Changing a minibinder against a YHS domain-containing protein

The target is a YHS domain-containing protein from Fulvivirgaceae.

Target sequence: MKTNRIFWIALFLCTKVFAQVDPIDKNNLGIGGYDLVAYFNAGKAMKGLPANATVYQGVTYQFINAENQKTFEADPTRYLPQYDGYCALAVSYGKKVSINPEVFKITNDKLYLFYYGKSGARTVNSLDTWNKSEPRLLKKADELWPKVTALKYKAGEGL

Starting binder sequence: QLLDEIEQLQEEQLAQLFLAVVEFNEQNGDGGNDPVIDRRFDRVEQRDRRLERLKQLLRARQQQ

In silico complex, binder last:
Amino acid sequence: MKTNRIFWIALFLCTKVFAQVDPIDKNNLGIGGYDLVAYFNAGKAMKGLPANATVYQGVTYQFINAENQKTFEADPTRYLPQYDGYCALAVSYGKKVSINPEVFKITNDKLYLFYYGKSGARTVNSLDTWNKSEPRLLKKADELWPKVTALKYKAGEGL
Amino acid sequence: QLLDEIEQLQEEQLAQLFLAVVEFNEQNGDGGNDPVIDRRFDRVEQRDRRLERLKQLLRARQQQ
Repeated sequence: MKTNRIFWIALFLCTKVFAQVDPIDKNNLGIGGYDLVAYFNAGKAMKGLPANATVYQGVTYQFINAENQKTFEADPTRYLPQYDGYCALAVSYGKKVSINPEVFKITNDKLYLFYYGKSGARTVNSLDTWNKSEPRLLKKADELWPKVTALKYKAGEGL
Repeated sequence: QLLDEIEQLQEEQLAQLFLAVVEFNEQNGDGGNDPVIDRRFDRVEQRDRRLERLKQLLRARQQQ
């Protein structure tokens, strides 16, 4: 009997539970395959399908349907997240940090993504922290982003 | 002005704790306990409660 099926099932369950993704993964998939148009037009984080995919500037973006795919293709920059898809709270601290695509906010027609993790029994939700001081943190993140964008992700995280 | 400074201190405390959690989780995977991080949570929560009380007192004085 093959144990590989159990291993693959467990791997999928683990990714679903913790759900951090790099903004562009090692396969050039953007934002974990989440539909960027759906954040704006549906107000929801929705995972797209490989069948509805567009390559934009070397990155693959996936959509829940052909309509959203066409919407993105007509004006891609409208739907791209701020800070290249890195955690907005972390940018306001001068760092590049991965995000959970389920944790987002639209402010002034711009998409922001956030880290969501656990430490023991505690939830570490960077969106909650962001919401406590969004005007200040947004200003800080915008001011720091030109400098932060030059940092290497993971290797330069502690600049 | 003083209320803004207190809020900035609270933000700095949260930033240090947040980045420590991210680093631990990147090295060790999701949700593990680190006694050092757990003690930092306790200290930050204690300090946050004290600062919230101070903010309340300052707001009450501004109403006089």

All structures here, and the effects of every sequence change, are computed predictions rather than measurements.

1. The binder is modified through L19F, and its predicted affinity for the target rises. In the binder's first helix, L19 rests against only the target's Y93, whereas F19 also reaches A90 and K95. The broad aromatic ring probably covers more of this patch, including the nonpolar stem of the lysine. This variant replaces the starting design as the reference.

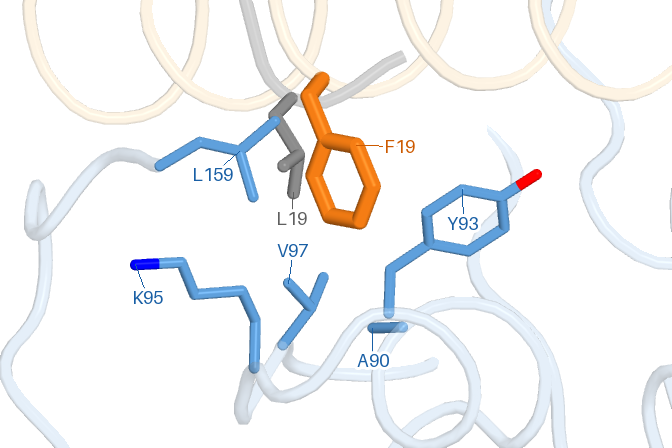
L19F beside target A90, Y93, K95 and V97, with the old side chain gray, the new one orange and target residues blue. Each close-up shows one of several predicted models, with close polar atoms joined by dashes; the discussion ignores those that don't recur across predictions.

2. V22I appears, in the prediction, to impair binding. One turn further along the helix, isoleucine meets the same target residues as valine, V97 and Y115, but G31 in the binder's loop loses its backbone hydrogen bonds to target K118 and G120. The extra methyl group may crowd a site that is already filled and disturb the nearby loop. The reference keeps V22.

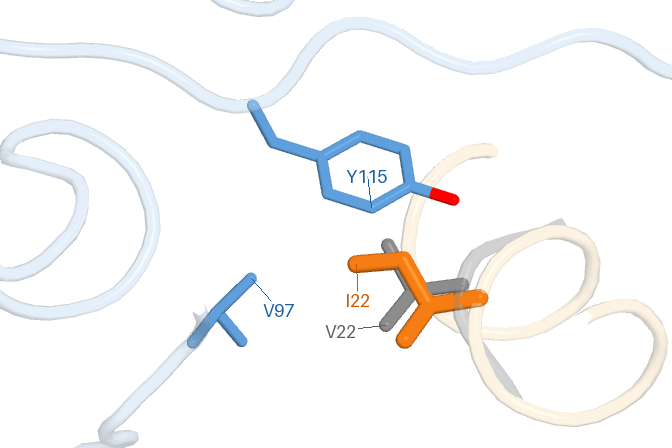
V22I with target V97 and Y115.

3. After E26M/D30L/F41L, the binder is predicted to hold the target far more loosely than the reference does. M26 finds the target's terminal L159, and position 30 remains marginal. In the second helix, F41 lies against target R122 and V124, but leucine reaches only R122. Binder V21 also loses target S119, and G31 loses its backbone bonds. The smaller side chain at 41 is a plausible cause, though it is not tested alone. All three substitutions are dropped.

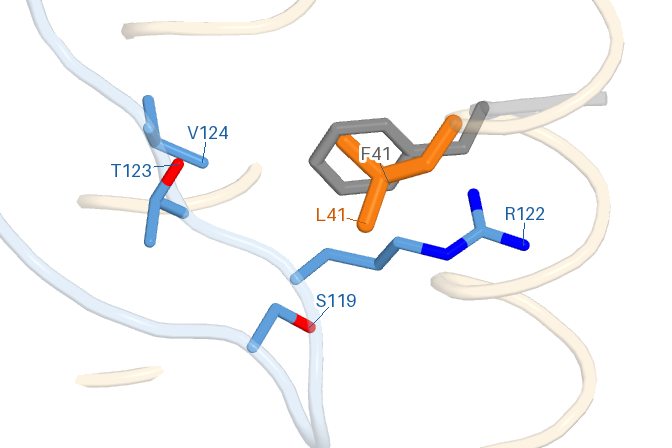
F41L with target S119, R122, T123 and V124.

4. Next is V21Q. Predicted outcome: loss of affinity. The binder's V21 sits against S119 and V124 in the target's strands, while glutamine only grazes S119. The binder moves on the target, giving up hydrogen bonds from its E11 to target Y93 and from its G31 to target K118. A long polar side chain seems a poor replacement for a compact hydrophobic one here, and V21 stays.

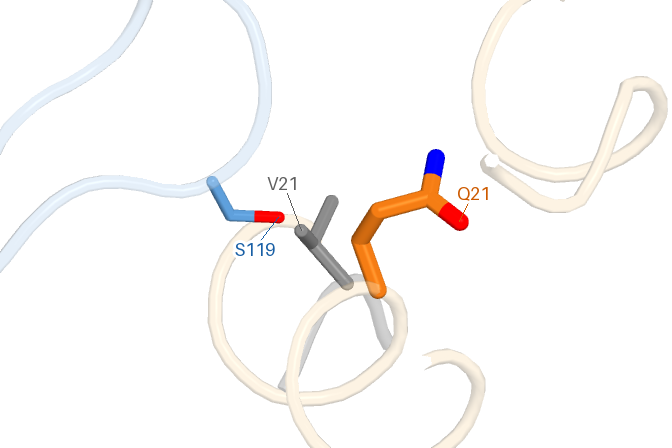
V21Q near target S119, with the old binder superimposed on the new pose.

5. With A15V/F18M, the binder's predicted affinity rises. Both positions are in the first helix. V15 adds target L89 to alanine's contact with Y93. M18 keeps target L89, Y115 and V124 and exchanges S126 for A90, while binder F19 now reaches V97. A few contacts go, including the hydrogen bond from binder N25 to target Y115. A larger residue at 15 and a flexible one at 18 may fit this hydrophobic surface better, but their shares cannot be separated. The pair joins L19F in the new reference.

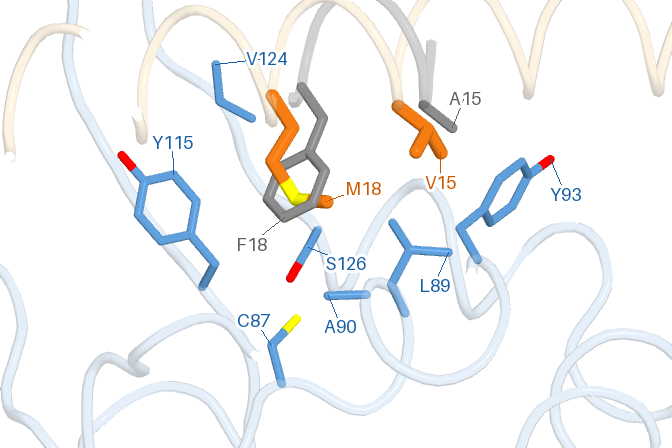
A15V/F18M with target L89, A90, Y93, Y115, V124 and S126.

6. E26Q/N33S appears to have no effect on predicted binding. Binder E26 skims target Y153 and K154, whereas Q26 settles against A155. In the loop, serine is as peripheral as asparagine. Binder D38 trades its salt bridge with target R122 for a backbone hydrogen bond. These small changes may cancel or simply matter little, and the reference is unchanged.

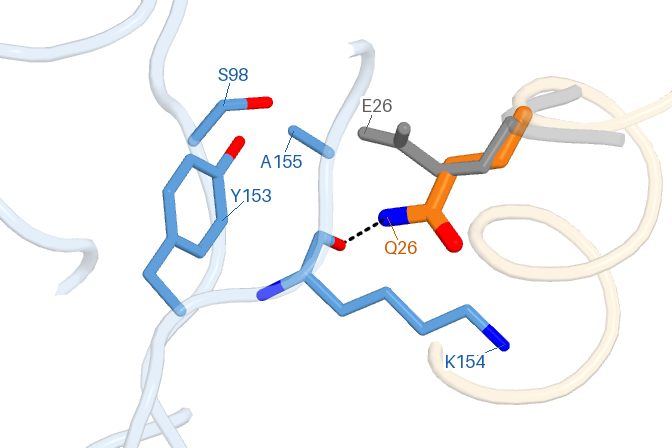
E26Q with target S98, Y153, K154 and A155.

7. After E26D/G31S/F41L, the modelled binder grips the target far more loosely than the reference does. D26 remains at the margin, S31 lacks glycine's backbone bond to target G120, and L41 swaps target V124 for S119. Binder M18, V21 and V22 each lose a hydrophobic partner, despite new contacts earlier in their helix. Glycine may allow a loop conformation that serine resists, but F41L is an equally reasonable suspect. The variant is discarded.

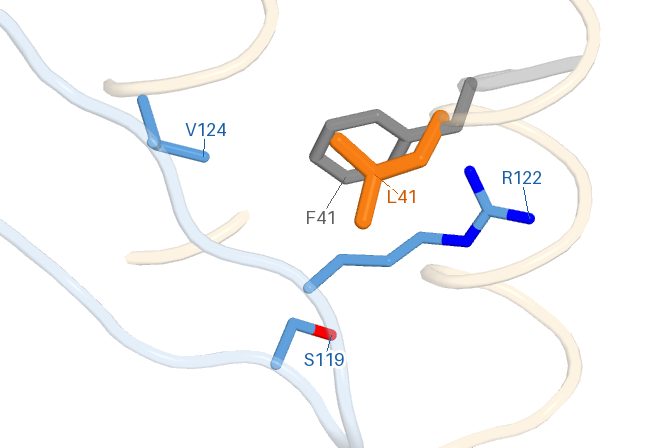
F41L with target S119, R122 and V124.

8. The next variant is D34N/I37L/F41S. Predicted outcome: a large loss of affinity. Binder D34 and I37 only brush target S119, and their replacements make no lasting contact. S41 gives up target V124 and scarcely reaches R122. The binder is displaced, and its Q8 and E11 lose contacts with target R136 and Y93, respectively. Removing the ring at 41 is the likeliest explanation, as the other two positions offered little contact to begin with. The reference stands.

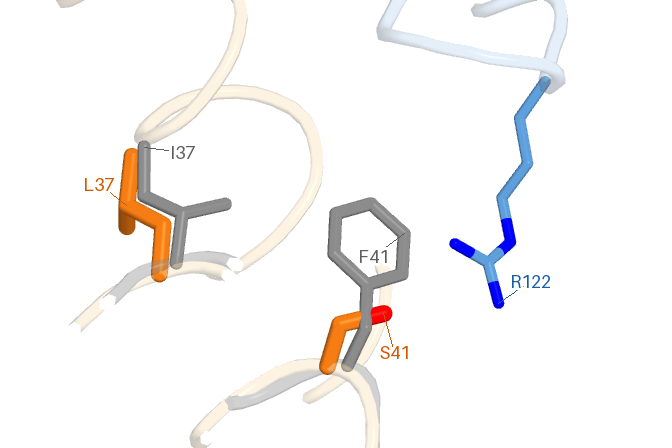
F41S and I37L with target R122, showing the old binder superimposed on the new pose.

9. The binder is altered through V15I/F19M/N25Q, and its predicted affinity falls sharply. I15 retains target L89 and Y93, and Q25 retains the hydrogen bond to the target's K118 backbone. Where F19 spans target A90, Y93, K95 and V97, however, M19 meets only K95. Neighboring M18 loses L89 and A90. This fits the preference for a ring at 19 suggested by variant 1, although the other substitutions may contribute. None is kept.

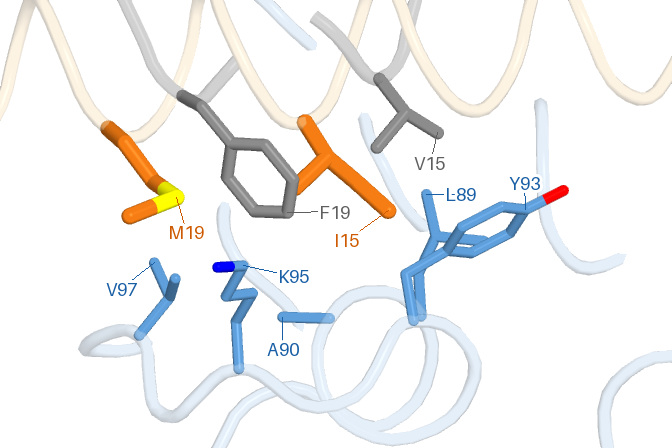
F19M and V15I with target L89, A90, Y93, K95 and V97.

10. E12S/E45R appears, by prediction, to impair binding severely. In the reference, binder E12 lies against target Y93, and E45, in the second helix, forms a salt bridge with target R122. The variant docks differently, with S12 making a backbone hydrogen bond to target S119 and R45 contacting L159. Putting a positive charge opposite R122 could well destabilize the original arrangement. Both glutamates remain in the reference.

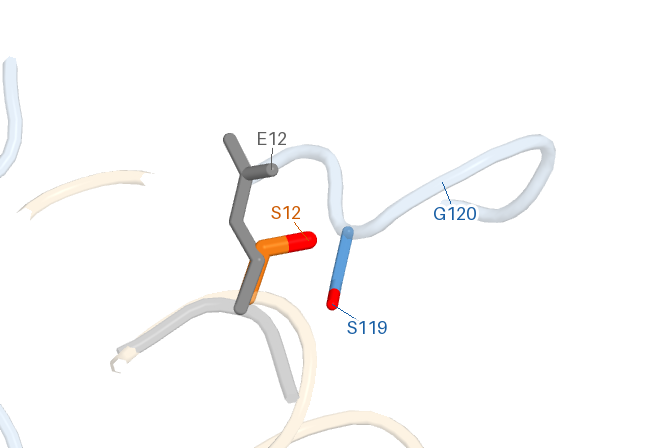
E12S with target S119 and G120, showing the old binder superimposed on the new pose.

11. After V21I/E45A, the binder is expected to hold on more loosely than the reference. I21 keeps target S119 but loses V124, and A45 cannot pair with target R122. Hydrogen bonds from binder N25 and G32 to the target's backbone also disappear. Either a poorer fit at 21 or the missing charge at 45 could account for the decline, and neither substitution is adopted.

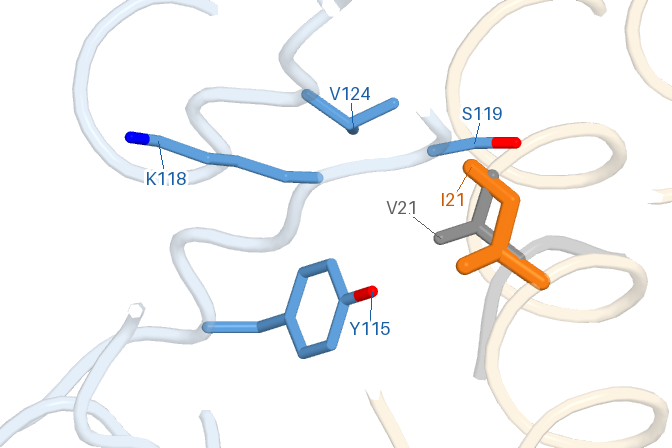
V21I with target Y115, K118, S119 and V124.

12. Now comes E23R. Predicted outcome: no real change in affinity. E23, in the binder's first helix, has no consistent partner on the target, while the longer arginine reaches the target's last residue, L159. A contact at a chain end may be worth little, and this position seems to tolerate either charge. The reference keeps E23.

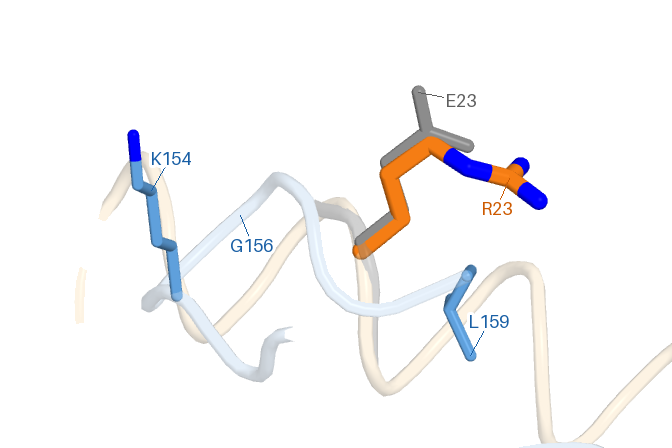
E23R with target K154, G156 and L159.

13. With Q8L/E12K, the binder's predicted affinity holds steady. Binder Q8 leans on target R136, while leucine makes only glancing contact with R136 and Y93. K12 lies against target Y93 just as E12 does, probably using its aliphatic stem. Neither the amide at 8 nor the negative charge at 12 looks essential. The reference stays as it is.

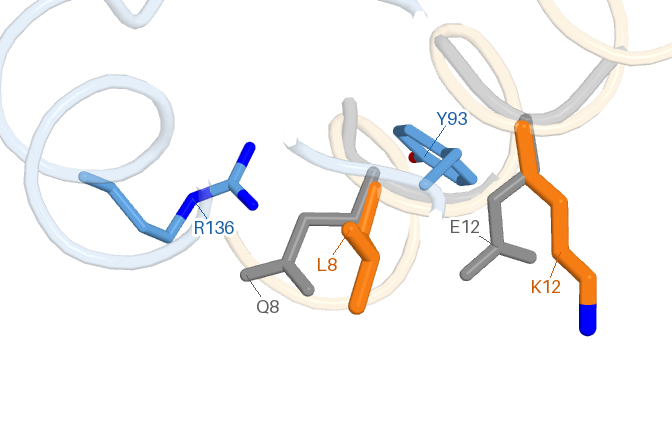
Q8L/E12K with target Y93 and R136.

14. V21A/G31A/N33R is predicted to impair binding greatly. A21 gives up target S119 and V124 and only brushes Y115. In the binder's loop, both A31 and G32 lack the earlier backbone bonds to target G120, and R33 brings a positive charge close to target R122. Lost packing, a distorted loop and repulsion are all plausible causes, and this variant cannot distinguish them. It is set aside.

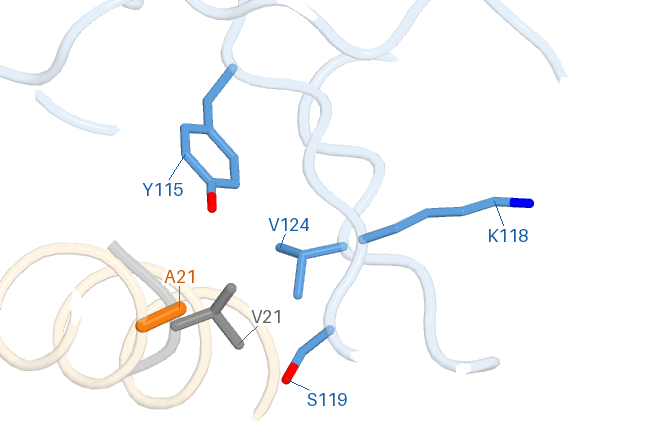
V21A with target Y115, K118, S119 and V124.

15. After N33S alone, the modelled binder holds the target about as tightly as the reference does. Both side chains sit at the fringe of target G120, and a new backbone hydrogen bond from binder D38 to target R122 brings no evident benefit. As in variant 6, a small neutral residue seems acceptable at this loop position. N33 is retained.

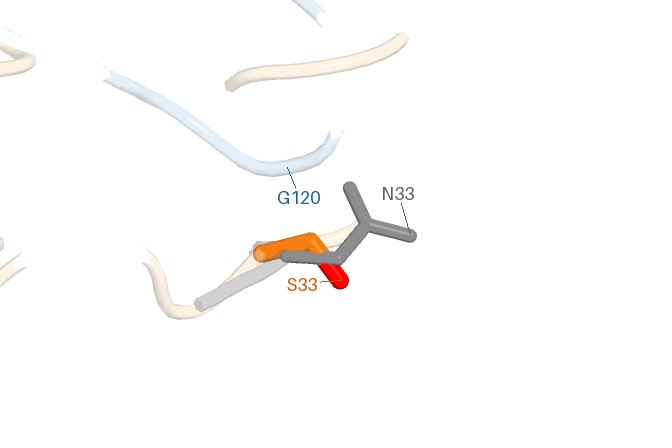
N33S with target G120.

16. The next variant is E12A/I37M. Predicted outcome: essentially unchanged affinity. A12 loses most of the contact with target Y93, and M37, like isoleucine, only skims target S119. Binder V22 loses target V97, and D38 its salt bridge to R122, without apparent cost. Tolerance of both alanine and lysine at 12 suggests that E45R was the main problem in variant 10. The reference is unchanged.

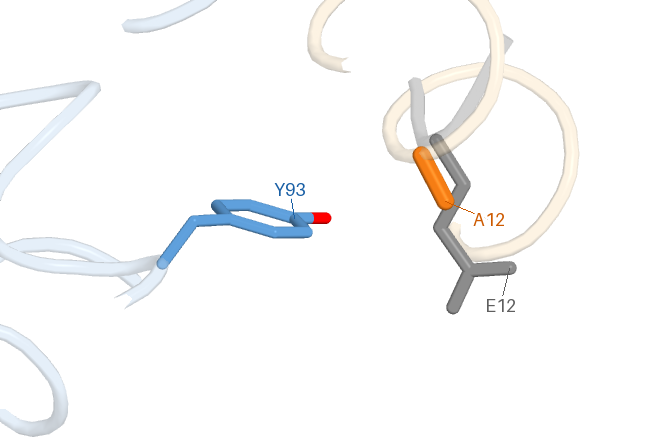
E12A with target Y93.

17. The binder is modified through E26Q/G32V/Q56A, and its predicted affinity rises. Q26 again rests against target A155, V32 preserves glycine's backbone bond to target G120, and position 56 has no stable target contact before or after. Binder D30 and G31 both gain hydrogen bonds to the target's K118 backbone. Since E26Q brought no gain in variant 6, one reading is that valine steadies the loop in a useful shape, but no substitution here is isolated. All three enter the new reference.

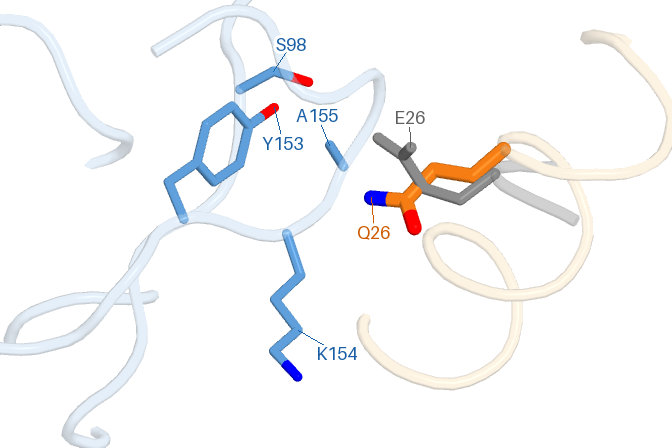
E26Q beside target S98, Y153, K154 and A155.

18. E11P appears to impair predicted binding drastically. Binder E11 hydrogen-bonds to target Y93, lies against Y93 and L137, and forms a salt bridge with R136. With proline, the complex cannot be modelled reliably, so its contacts are uncertain. Proline removes the carboxylate and lacks the backbone NH that a helix needs, so damage to the helix may matter as much as the lost interactions. E11 stays.

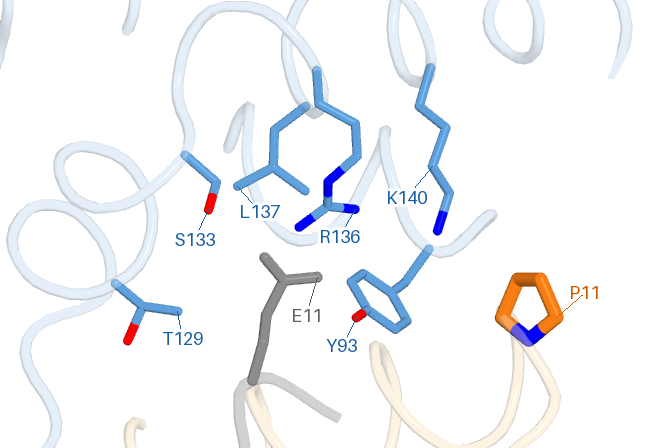
E11P with target Y93, S133, R136 and L137, showing the variant superimposed on the earlier design's pose.

19. After E45D, the binder is predicted to hold the target about as tightly as the reference does. Aspartate is shorter by one methylene but still forms the salt bridge with target R122. Together with the declines in variants containing alanine or arginine here, this suggests that negative charge matters more than exact length. The reference keeps E45.

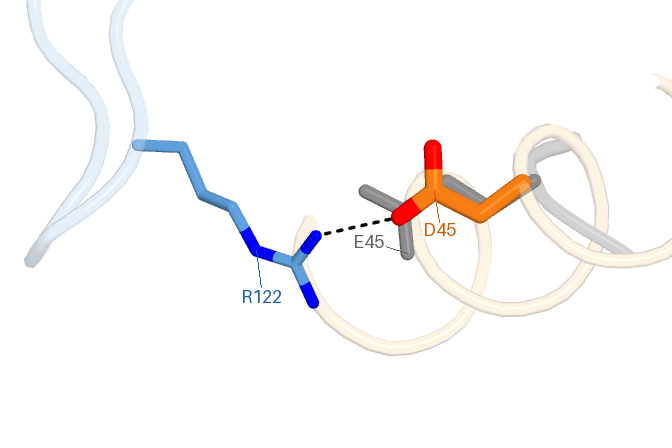
E45D with target R122.

The best design overall is variant 17, which carries A15V/F18M/L19F/E26Q/G32V/Q56A. Its predicted binding is far better than that of the starting design, and its interface is modelled with confidence.

Final binder sequence: QLLDEIEQLQEEQLVQLMFAVVEFNQQNGDGVNDPVIDRRFDRVEQRDRRLERLKALLRARQQQ

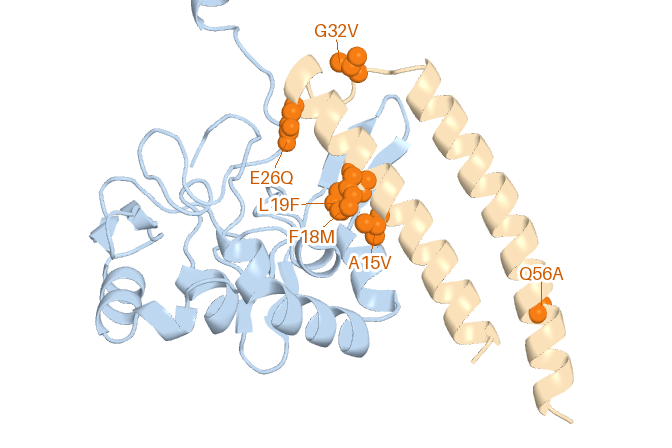
The whole final complex, with the target pale blue, the binder pale orange and the side chains that differ from the start as orange spheres.

The predictions favor a closely fitted hydrophobic face on the binder's first helix. An aromatic ring at 19 covers target A90, Y93, K95 and V97, and the pairing of V15 with M18 suits the surface formed by target L89, A90, Y93, Y115 and V124. Valine is preferred at 21, against target S119 and V124, and at 22, against V97 and Y115. Even one extra methyl group at 22 lowers predicted affinity. Earlier in the helix, E11 links to target Y93 and R136, though only proline was tried in its place.

Toward target K118 and G120, the predictions favor hydrogen bonds to the backbone, made by binder N25 and loop residues 30 to 32, with glycine at 31 and room for valine at 32. Around target R122, they favor the ring of F41, which also meets V124, and acidic side chains. Binder D38, D42 and E45 all form salt bridges there, although the one from D38 seems dispensable and aspartate serves equally well at 45.

Binder positions 8, 12 and 23 tolerate quite different side chains, and 33 and 37 accept conservative changes. The predictions argue against proline at 11, a polar residue at 21 and extra bulk at 22. They also argue against giving up the rings at 19 and 41, replacing G31 or placing a positive charge near target R122, though that evidence comes mostly from variants with several substitutions.